# Minibinder design against UPF0102 protein EIZ39_02500

Target, a UPF0102 protein from Bacillota: MSSVQRGRYGEDTAVRFLQDRDYLILDRNVRLLRYEVDVVAQKDNTIIFIEIKARTNEGFGKGVEYVTVAKQKKLIRTACLYLKQHSLEHYLIRFDVISITLDSTNGTAKKIEHYINAFEVG

Starting minibinder, 67 residues: MIGFSELLFEFAPGLEAEEFKEILELYKDLGWFTKEEIKFINKIAVEHAKDEEEKEKLKKLYEEATQ

Modelled complex:
């Protein structure tokens, strides 16, 4: 499975995982100026901006949920622009990571980890 | 979890003049931002600018867009 196929499959898997847990998927693969986010979802009064990490190795545990300071800044900017674009400023905002470990032999999801509030703003 | 005001405050630090120019286009062409929001973004970006040349670029862009 190519890295592109792995990314697309991982994203589809994450979306199904979220939908099964009553998240409303608002958007996917959002690009605004030089900023981007994999998935935008809503649950209750919160808009969630979600980064998806898909890989074929067993999760390391440590650092899987880590979002670099540079990436945090980009996600914050994506969120701000998205909220303005769609007039969603009245919602609470949250940033999550979903990590998906794929079986290297058949490409199916072996493990799905949802890190709520992967980083906090401020 | 946070609200939009906190998000906007974290949006602006480190914003370079070229990035601010793109934000100004969203303000002018699409109406995404209010003038007050642009003023706030500009103030914070100027305060965090890397040097005096960048500060002056940011101030000038704001003045030209909002006059």
């Amino acid at each position: 499975m190519s890295s592109v196929q792995r990314g697309r499959y991982g994203e589809d898997t994450a979306v199904r995982f979220l939908q099964d847990r009553d998240y409303l998927i608002l958007d996917r693969n959002v690009r605004l100026l030089r900023y981007e986010v994999d998935v935008v979802a809503q649950k209750d009064n919160t808009i969630i901006f979600i980064e998806i990490k898909a890989r074929t190795n067993e999760g390391f545990g440590k650092g899987v949920e880590y979002v670099t300071v540079a990436k945090q800044k980009k996600l914050i900017r994506t969120a701000c622009l998205y909220l303005k674009q769609h007039s969603l400023e009245h919602y609470l905002i949250r940033f999550d990571v979903i990590s998906i470990t794929l079986d290297s032999t058949n490409g199916t999801a072996k493990k799905i980890e949802h890190y709520i509030n992967a980083f906090e703003v401020g | 979890m946070i609200g939009f005001s906190e998000l906007l405050f974290e949006f602006a630090p480190g914003l370079e003049a070229e990035e601010f120019k793109e934000i100004l286009e969203l303000y002018k062409d699409l109406g995404w931002f209010t003038k007050e929001e642009i003023k706030f973004i500009n103030k914070i970006a100027v305060e965090h600018a890397k040097d005096e040349e960048e500060k002056e670029k940011l101030k000038k862009l704001y003045e030209e867009a909002t006059q």

The site centers on the target helix running through Lys73 to Gln85. Beside it lie strand residues Leu92 to Phe95, the Leu32 to Tyr35 segment, and Val121 and Gly122 at the chain's end. The binder approaches with its N-terminus, its helices and their connecting loops.

All structures and effects here come from computer prediction, not from measurement. Each mutant is compared with the parent sequence, meaning the best design up to that point.

## 1. G3A

G3A leaves predicted affinity about where it was. In the binder's N-terminal loop, Gly3 only grazes target Tyr91 and Ile93, and alanine similarly grazes Leu92 and Ile93. Binder Ile2 gains packing on target Ile93, to no evident benefit. The swap is not kept.

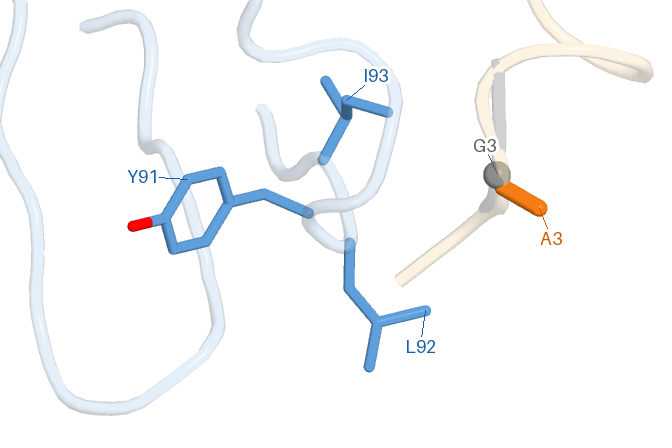
G3A beside target Tyr91, Leu92 and Ile93, with the old side chain gray, the new one orange and target residues blue. These views use one predicted model apiece and draw its polar contacts as dashes; the discussion ignores those that don't recur across predictions.

## 2. L7F

The L7F mutant scores below the parent sequence. Leu7, in the binder's first helix, sits in a hydrophobic patch formed by target Ile76, Ala79, Cys80 and Phe95. Phenylalanine keeps these neighbors and adds Leu83, Ile93 and Val121, while binder Glu10 loses target Gly122. The ring touches more but may fit less comfortably, so leucine stays.

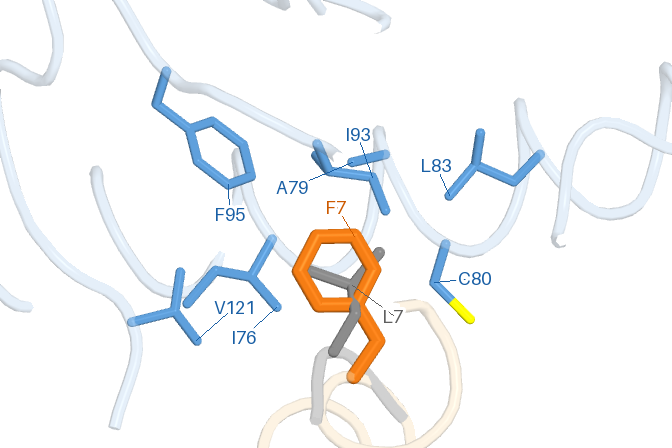
L7F among target Ile76, Ala79, Cys80, Leu83, Ile93, Phe95 and Val121.

## 3. F4L and E19D

Together, F4L and E19D give a predicted loss. Binder Phe4, in the first helix, lies against target Cys80, Leu83, Lys84 and Glu89; leucine reaches only the last two. In the second helix, Glu19 packs on target Arg34, hydrogen-bonds to Tyr35 and forms a salt bridge with Arg77, whereas the shorter aspartate just pairs with Arg34. Binder Glu10 and Leu26 also lose packing. Either swap could be responsible, and both are dropped.

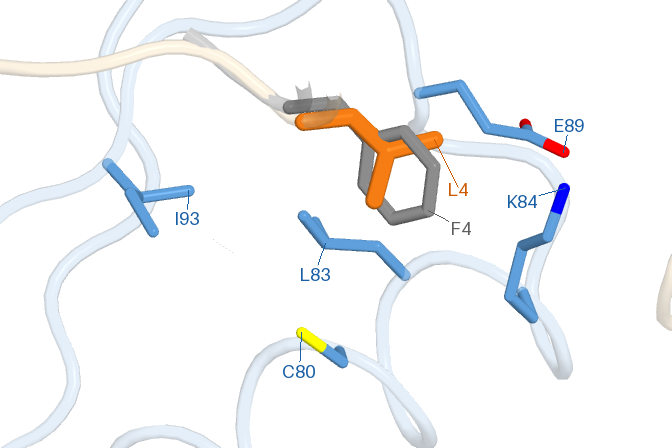
F4L with target Cys80, Leu83, Lys84, Glu89 and Ile93.

## 4. I2V and S5P

Predicted affinity holds level with I2V and S5P. Like isoleucine, valine at binder position 2 packs on target Val121 and hydrogen-bonds to Ile93, backbone to backbone. Position 5, early in the first helix where proline is often tolerated, has no lasting target contact with either residue. Binder Pro13 loses its backbone hydrogen bond to target Lys73. The parent sequence is unchanged.

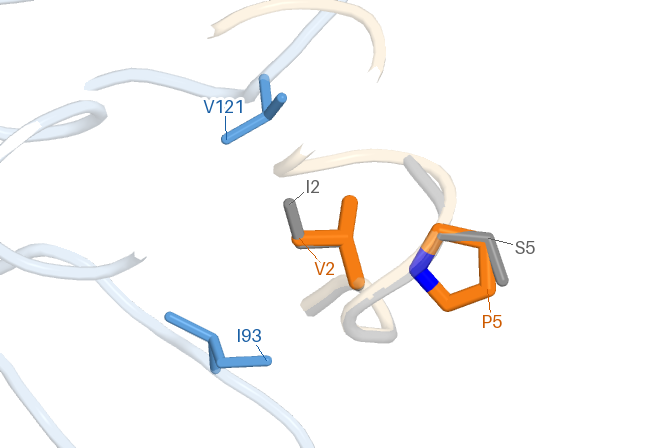
I2V and S5P, shown with target Ile93 and Val121.

## 5. S5P and F11A

Combining S5P with F11A brings a predicted gain. Binder Pro5 again stays clear of the target. Late in the first helix, Phe11 packs on target Arg77, Cys80 and Leu81; alanine gives this up but keeps the backbone hydrogen bond to Arg77.

Lost packing does not explain a gain, though removing the ring may let the helices settle together. The neutral result of mutant 4 points toward F11A, but neither swap is tested alone. Both enter the parent sequence.

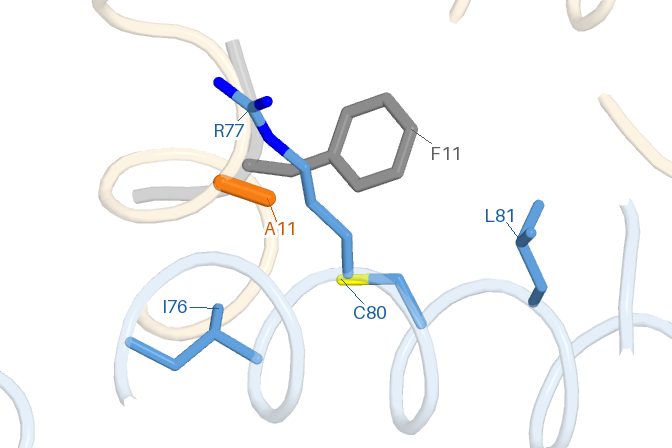
F11A near target Ile76, Arg77, Cys80 and Leu81.

## 6. L15Q and F33R

With L15Q and F33R, predicted affinity falls steeply. In the parent sequence, these binder loop residues cover the target helix, Leu15 against Arg77 and Phe33 against Leu81 and Lys84. The mutant cannot be placed reliably, so its contacts are unknown. Both swaps remove hydrophobic surface, and arginine might also be repelled by target Lys84. Neither is retained.

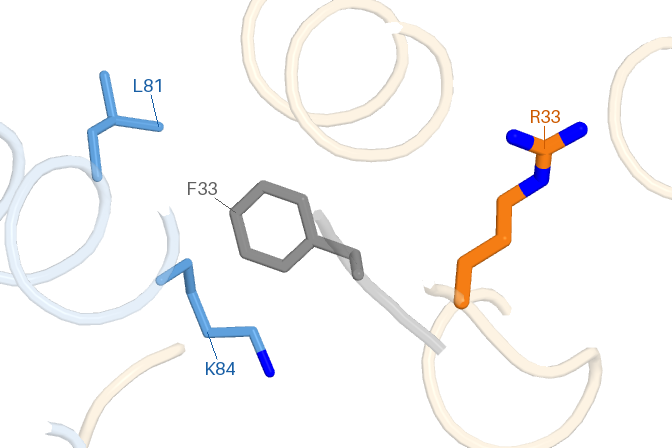
F33R laid onto the earlier design's pose, beside target Leu81 and Lys84.

## 7. P13S

P13S scores above the parent sequence and is carried forward. In the loop after the binder's first helix, serine makes the same backbone hydrogen bonds to target Lys73 and Arg77 as proline. The new contact is nearby, where binder Ala11 packs on target Cys80. Removing proline's constraint may let the loop and helix end sit closer.

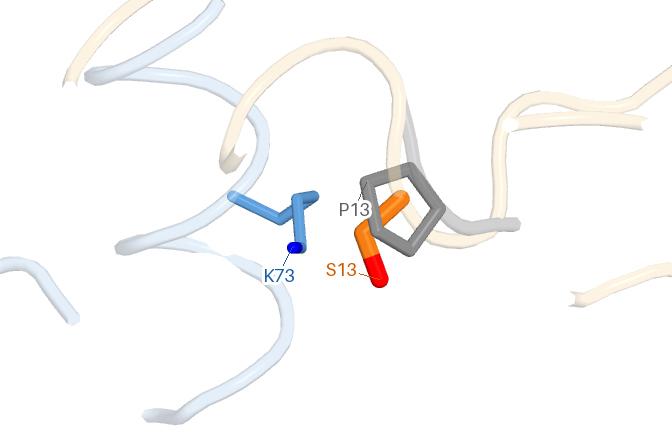
P13S next to target Lys73.

## 8. E10D and A11L

Predicted affinity falls with E10D and A11L. Binder Glu10 now has a salt bridge and a backbone hydrogen bond to target Lys73, and packs on Ile76, Val121 and Gly122. Aspartate keeps all but Gly122, and Leu11 touches the same residues as alanine.

Further along, binder Ser13 and Leu15 lose target Arg77, and Glu19 stops packing on target Arg34. Renewed bulk at position 11 might displace the loop, but the shorter acid could also contribute. Both swaps are discarded.

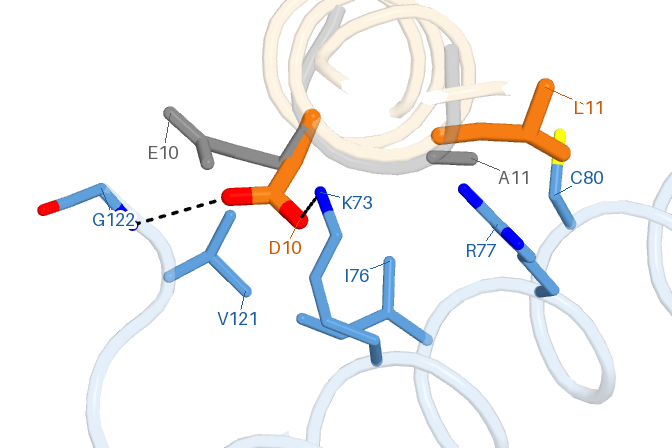
E10D and A11L with target Lys73, Ile76, Arg77, Cys80, Val121 and Gly122.

## 9. L7W

L7W produces a predicted loss and is not kept. Tryptophan retains target Cys80 and Ile93, which leucine by now also touches, but trades Ile76, Ala79 and Phe95 for Leu83 and Glu89. Binder Met1 comes away from target Thr46, Leu92 and Arg94, and new packing by binder Glu6, Trp32 and Phe33 does not compensate. As with phenylalanine, the side chain seems too large for the patch.

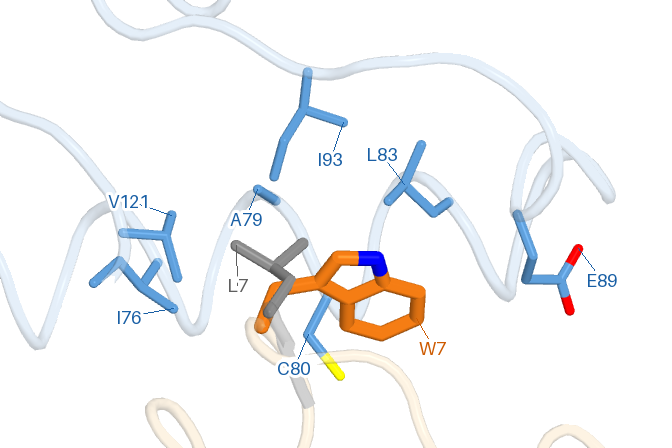
L7W among target Ile76, Ala79, Cys80, Leu83, Glu89, Ile93 and Val121.

## 10. G14N

The G14N mutant scores on a par with the parent sequence. This binder loop position only brushes target Arg77 with either residue. Neighboring Ser13 exchanges its backbone hydrogen bond to target Lys73 for another hydrogen bond to that lysine, apparently an even trade. Glycine stays.

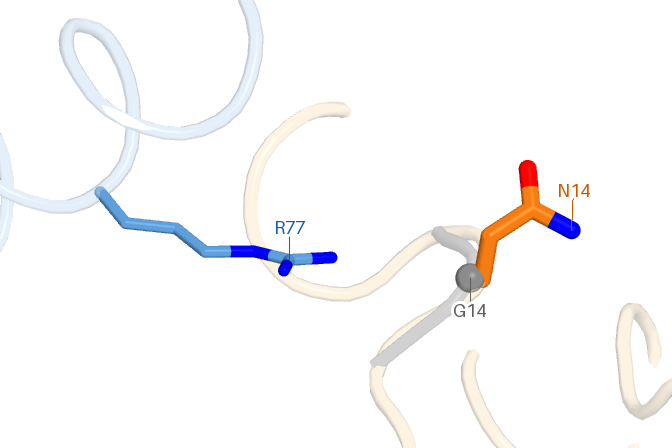
G14N beside target Arg77.

## 11. F33E

F33E lowers predicted affinity. Glutamate might seem a natural partner for target Lys84, yet it hardly reaches it and loses the ring's packing on Leu81. Binder Phe4 and Trp32 also lose contacts with target Lys84, despite added packing elsewhere by binder Leu7, Leu8 and Glu19. This spot appears to favor hydrophobic cover over charge, and phenylalanine remains.

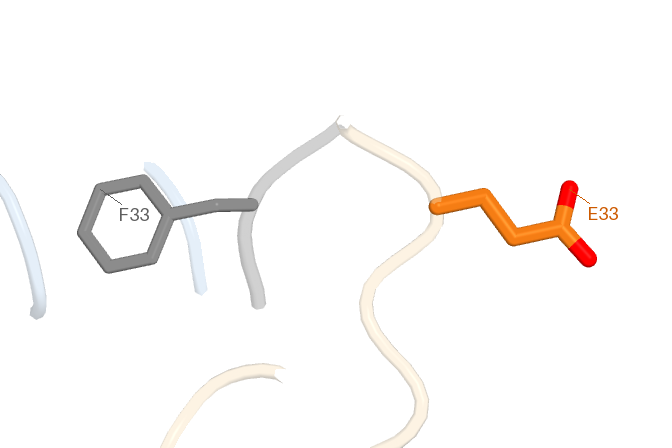
F33E with the old binder laid onto the new pose, and no target residue close enough to draw.

## 12. F4A and L8R

The mutant carrying F4A and L8R scores below the parent sequence. Alanine keeps only target Glu89, giving up Cys80, Leu83 and Lys84. One helical turn along, binder Leu8 merely skims target Cys80, whereas arginine forms a salt bridge with Glu89. Binder Trp32 loses its backbone hydrogen bond to target Lys84.

Together with mutant 3, this suggests that the ring at position 4 matters, although both mutants contain a second swap. The pair is dropped.

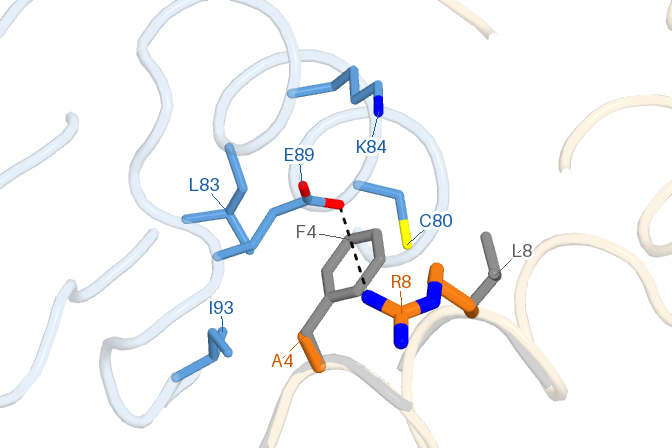
F4A and L8R with target Cys80, Leu83, Lys84, Glu89 and Ile93.

## 13. L26P

A predicted loss follows L26P. Leu26, in the binder's second helix, rests on target Leu33, which proline scarcely touches. Binder Glu22 also loses that leucine, and Glu19 loses its hydrogen bond to target Tyr35. Proline probably distorts the helix as well as removing packing, and it is not kept.

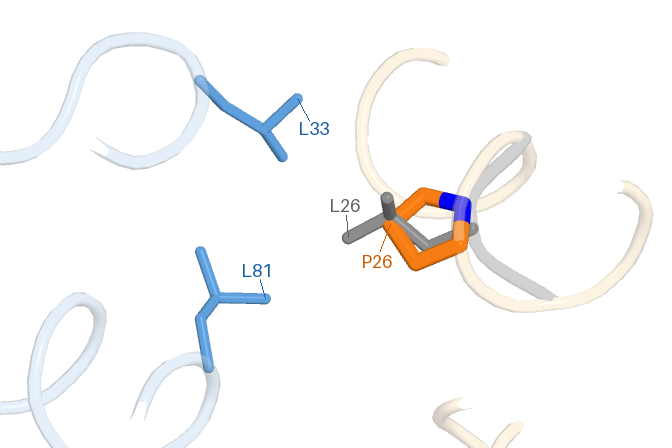
L26P near target Leu33 and Leu81.

## 14. I2V and S13V

I2V with S13V makes no clear difference to predicted affinity. Binder Val2 again reproduces isoleucine's contacts, and Val13 keeps the backbone hydrogen bonds to target Lys73 and Arg77. The gain in mutant 7 may therefore owe more to removing proline than to serine's hydroxyl. The parent sequence stands.

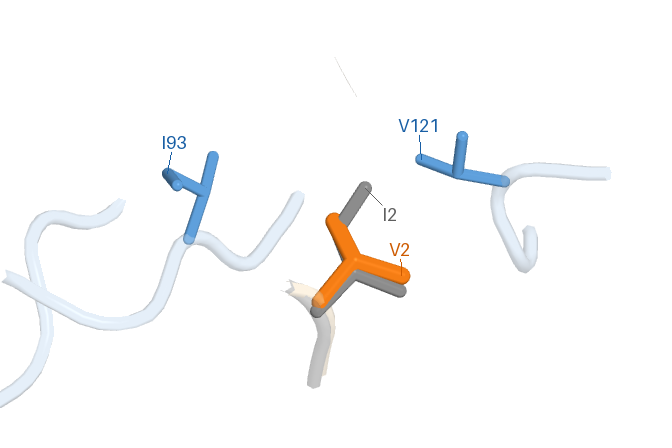
I2V with target Ile93 and Val121.

## 15. L7N and L26R

L7N plus L26R scores far below the parent sequence. No dependable binding arrangement emerges, so new contacts cannot be described. Polar side chains replace the leucines facing the target's Ile76 to Phe95 patch and its Leu33, plausibly undermining both hydrophobic contacts. Their shares of the loss cannot be separated, and both swaps are dropped.

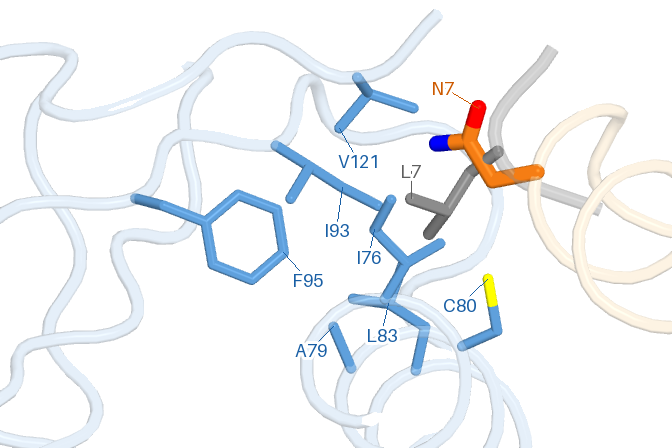
L7N with target Ile76, Ala79, Cys80, Leu83, Ile93, Phe95 and Val121.

## 16. E19Q

Predicted affinity is essentially unchanged by E19Q. Glutamine only grazes target Arg34, Tyr35 and Arg77, losing glutamate's packing, hydrogen bond and salt bridge. Those interactions may contribute little net energy, as is common for exposed polar contacts, which weakens the case against E19D in mutant 3. Glutamate stays.

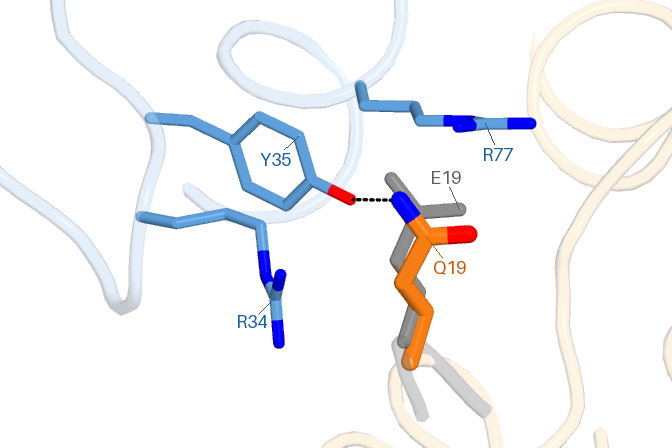
E19Q beside target Arg34, Tyr35 and Arg77.

## The resulting design

Mutant 7 is the best overall. It carries S5P, F11A and P13S, scores above the starting design, and has a confidently predicted interface.

Final sequence: MIGFPELLFEAASGLEAEEFKEILELYKDLGWFTKEEIKFINKIAVEHAKDEEEKEKLKKLYEEATQ

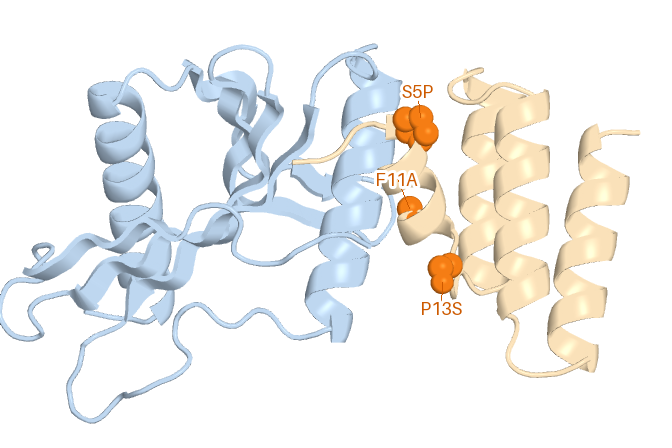
The final complex, with the target pale blue, the binder pale orange and side chains that differ from the start as orange spheres.

## What the target wants

The predictions favor hydrophobic side chains of fitting size. Binder Leu7 suits the patch around target Ile76, Ala79, Cys80 and Phe95, while Phe33 covers target Leu81 and Lys84, and Leu26 meets target Leu33. Paired swaps also support keeping Phe4 against target Cys80 and Leu83.

Near target Lys73 and Arg77, the predictions favor backbone hydrogen bonds, with alanine at binder position 11 (gained alongside Pro5) and serine or valine at 13. Positions 2, 3, 14 and 19 tolerate modest swaps. The changes to avoid are aromatic rings at 7, glutamate at 33, proline at 13 or 26, and, above all, polar replacements for pairs of hydrophobic interface residues.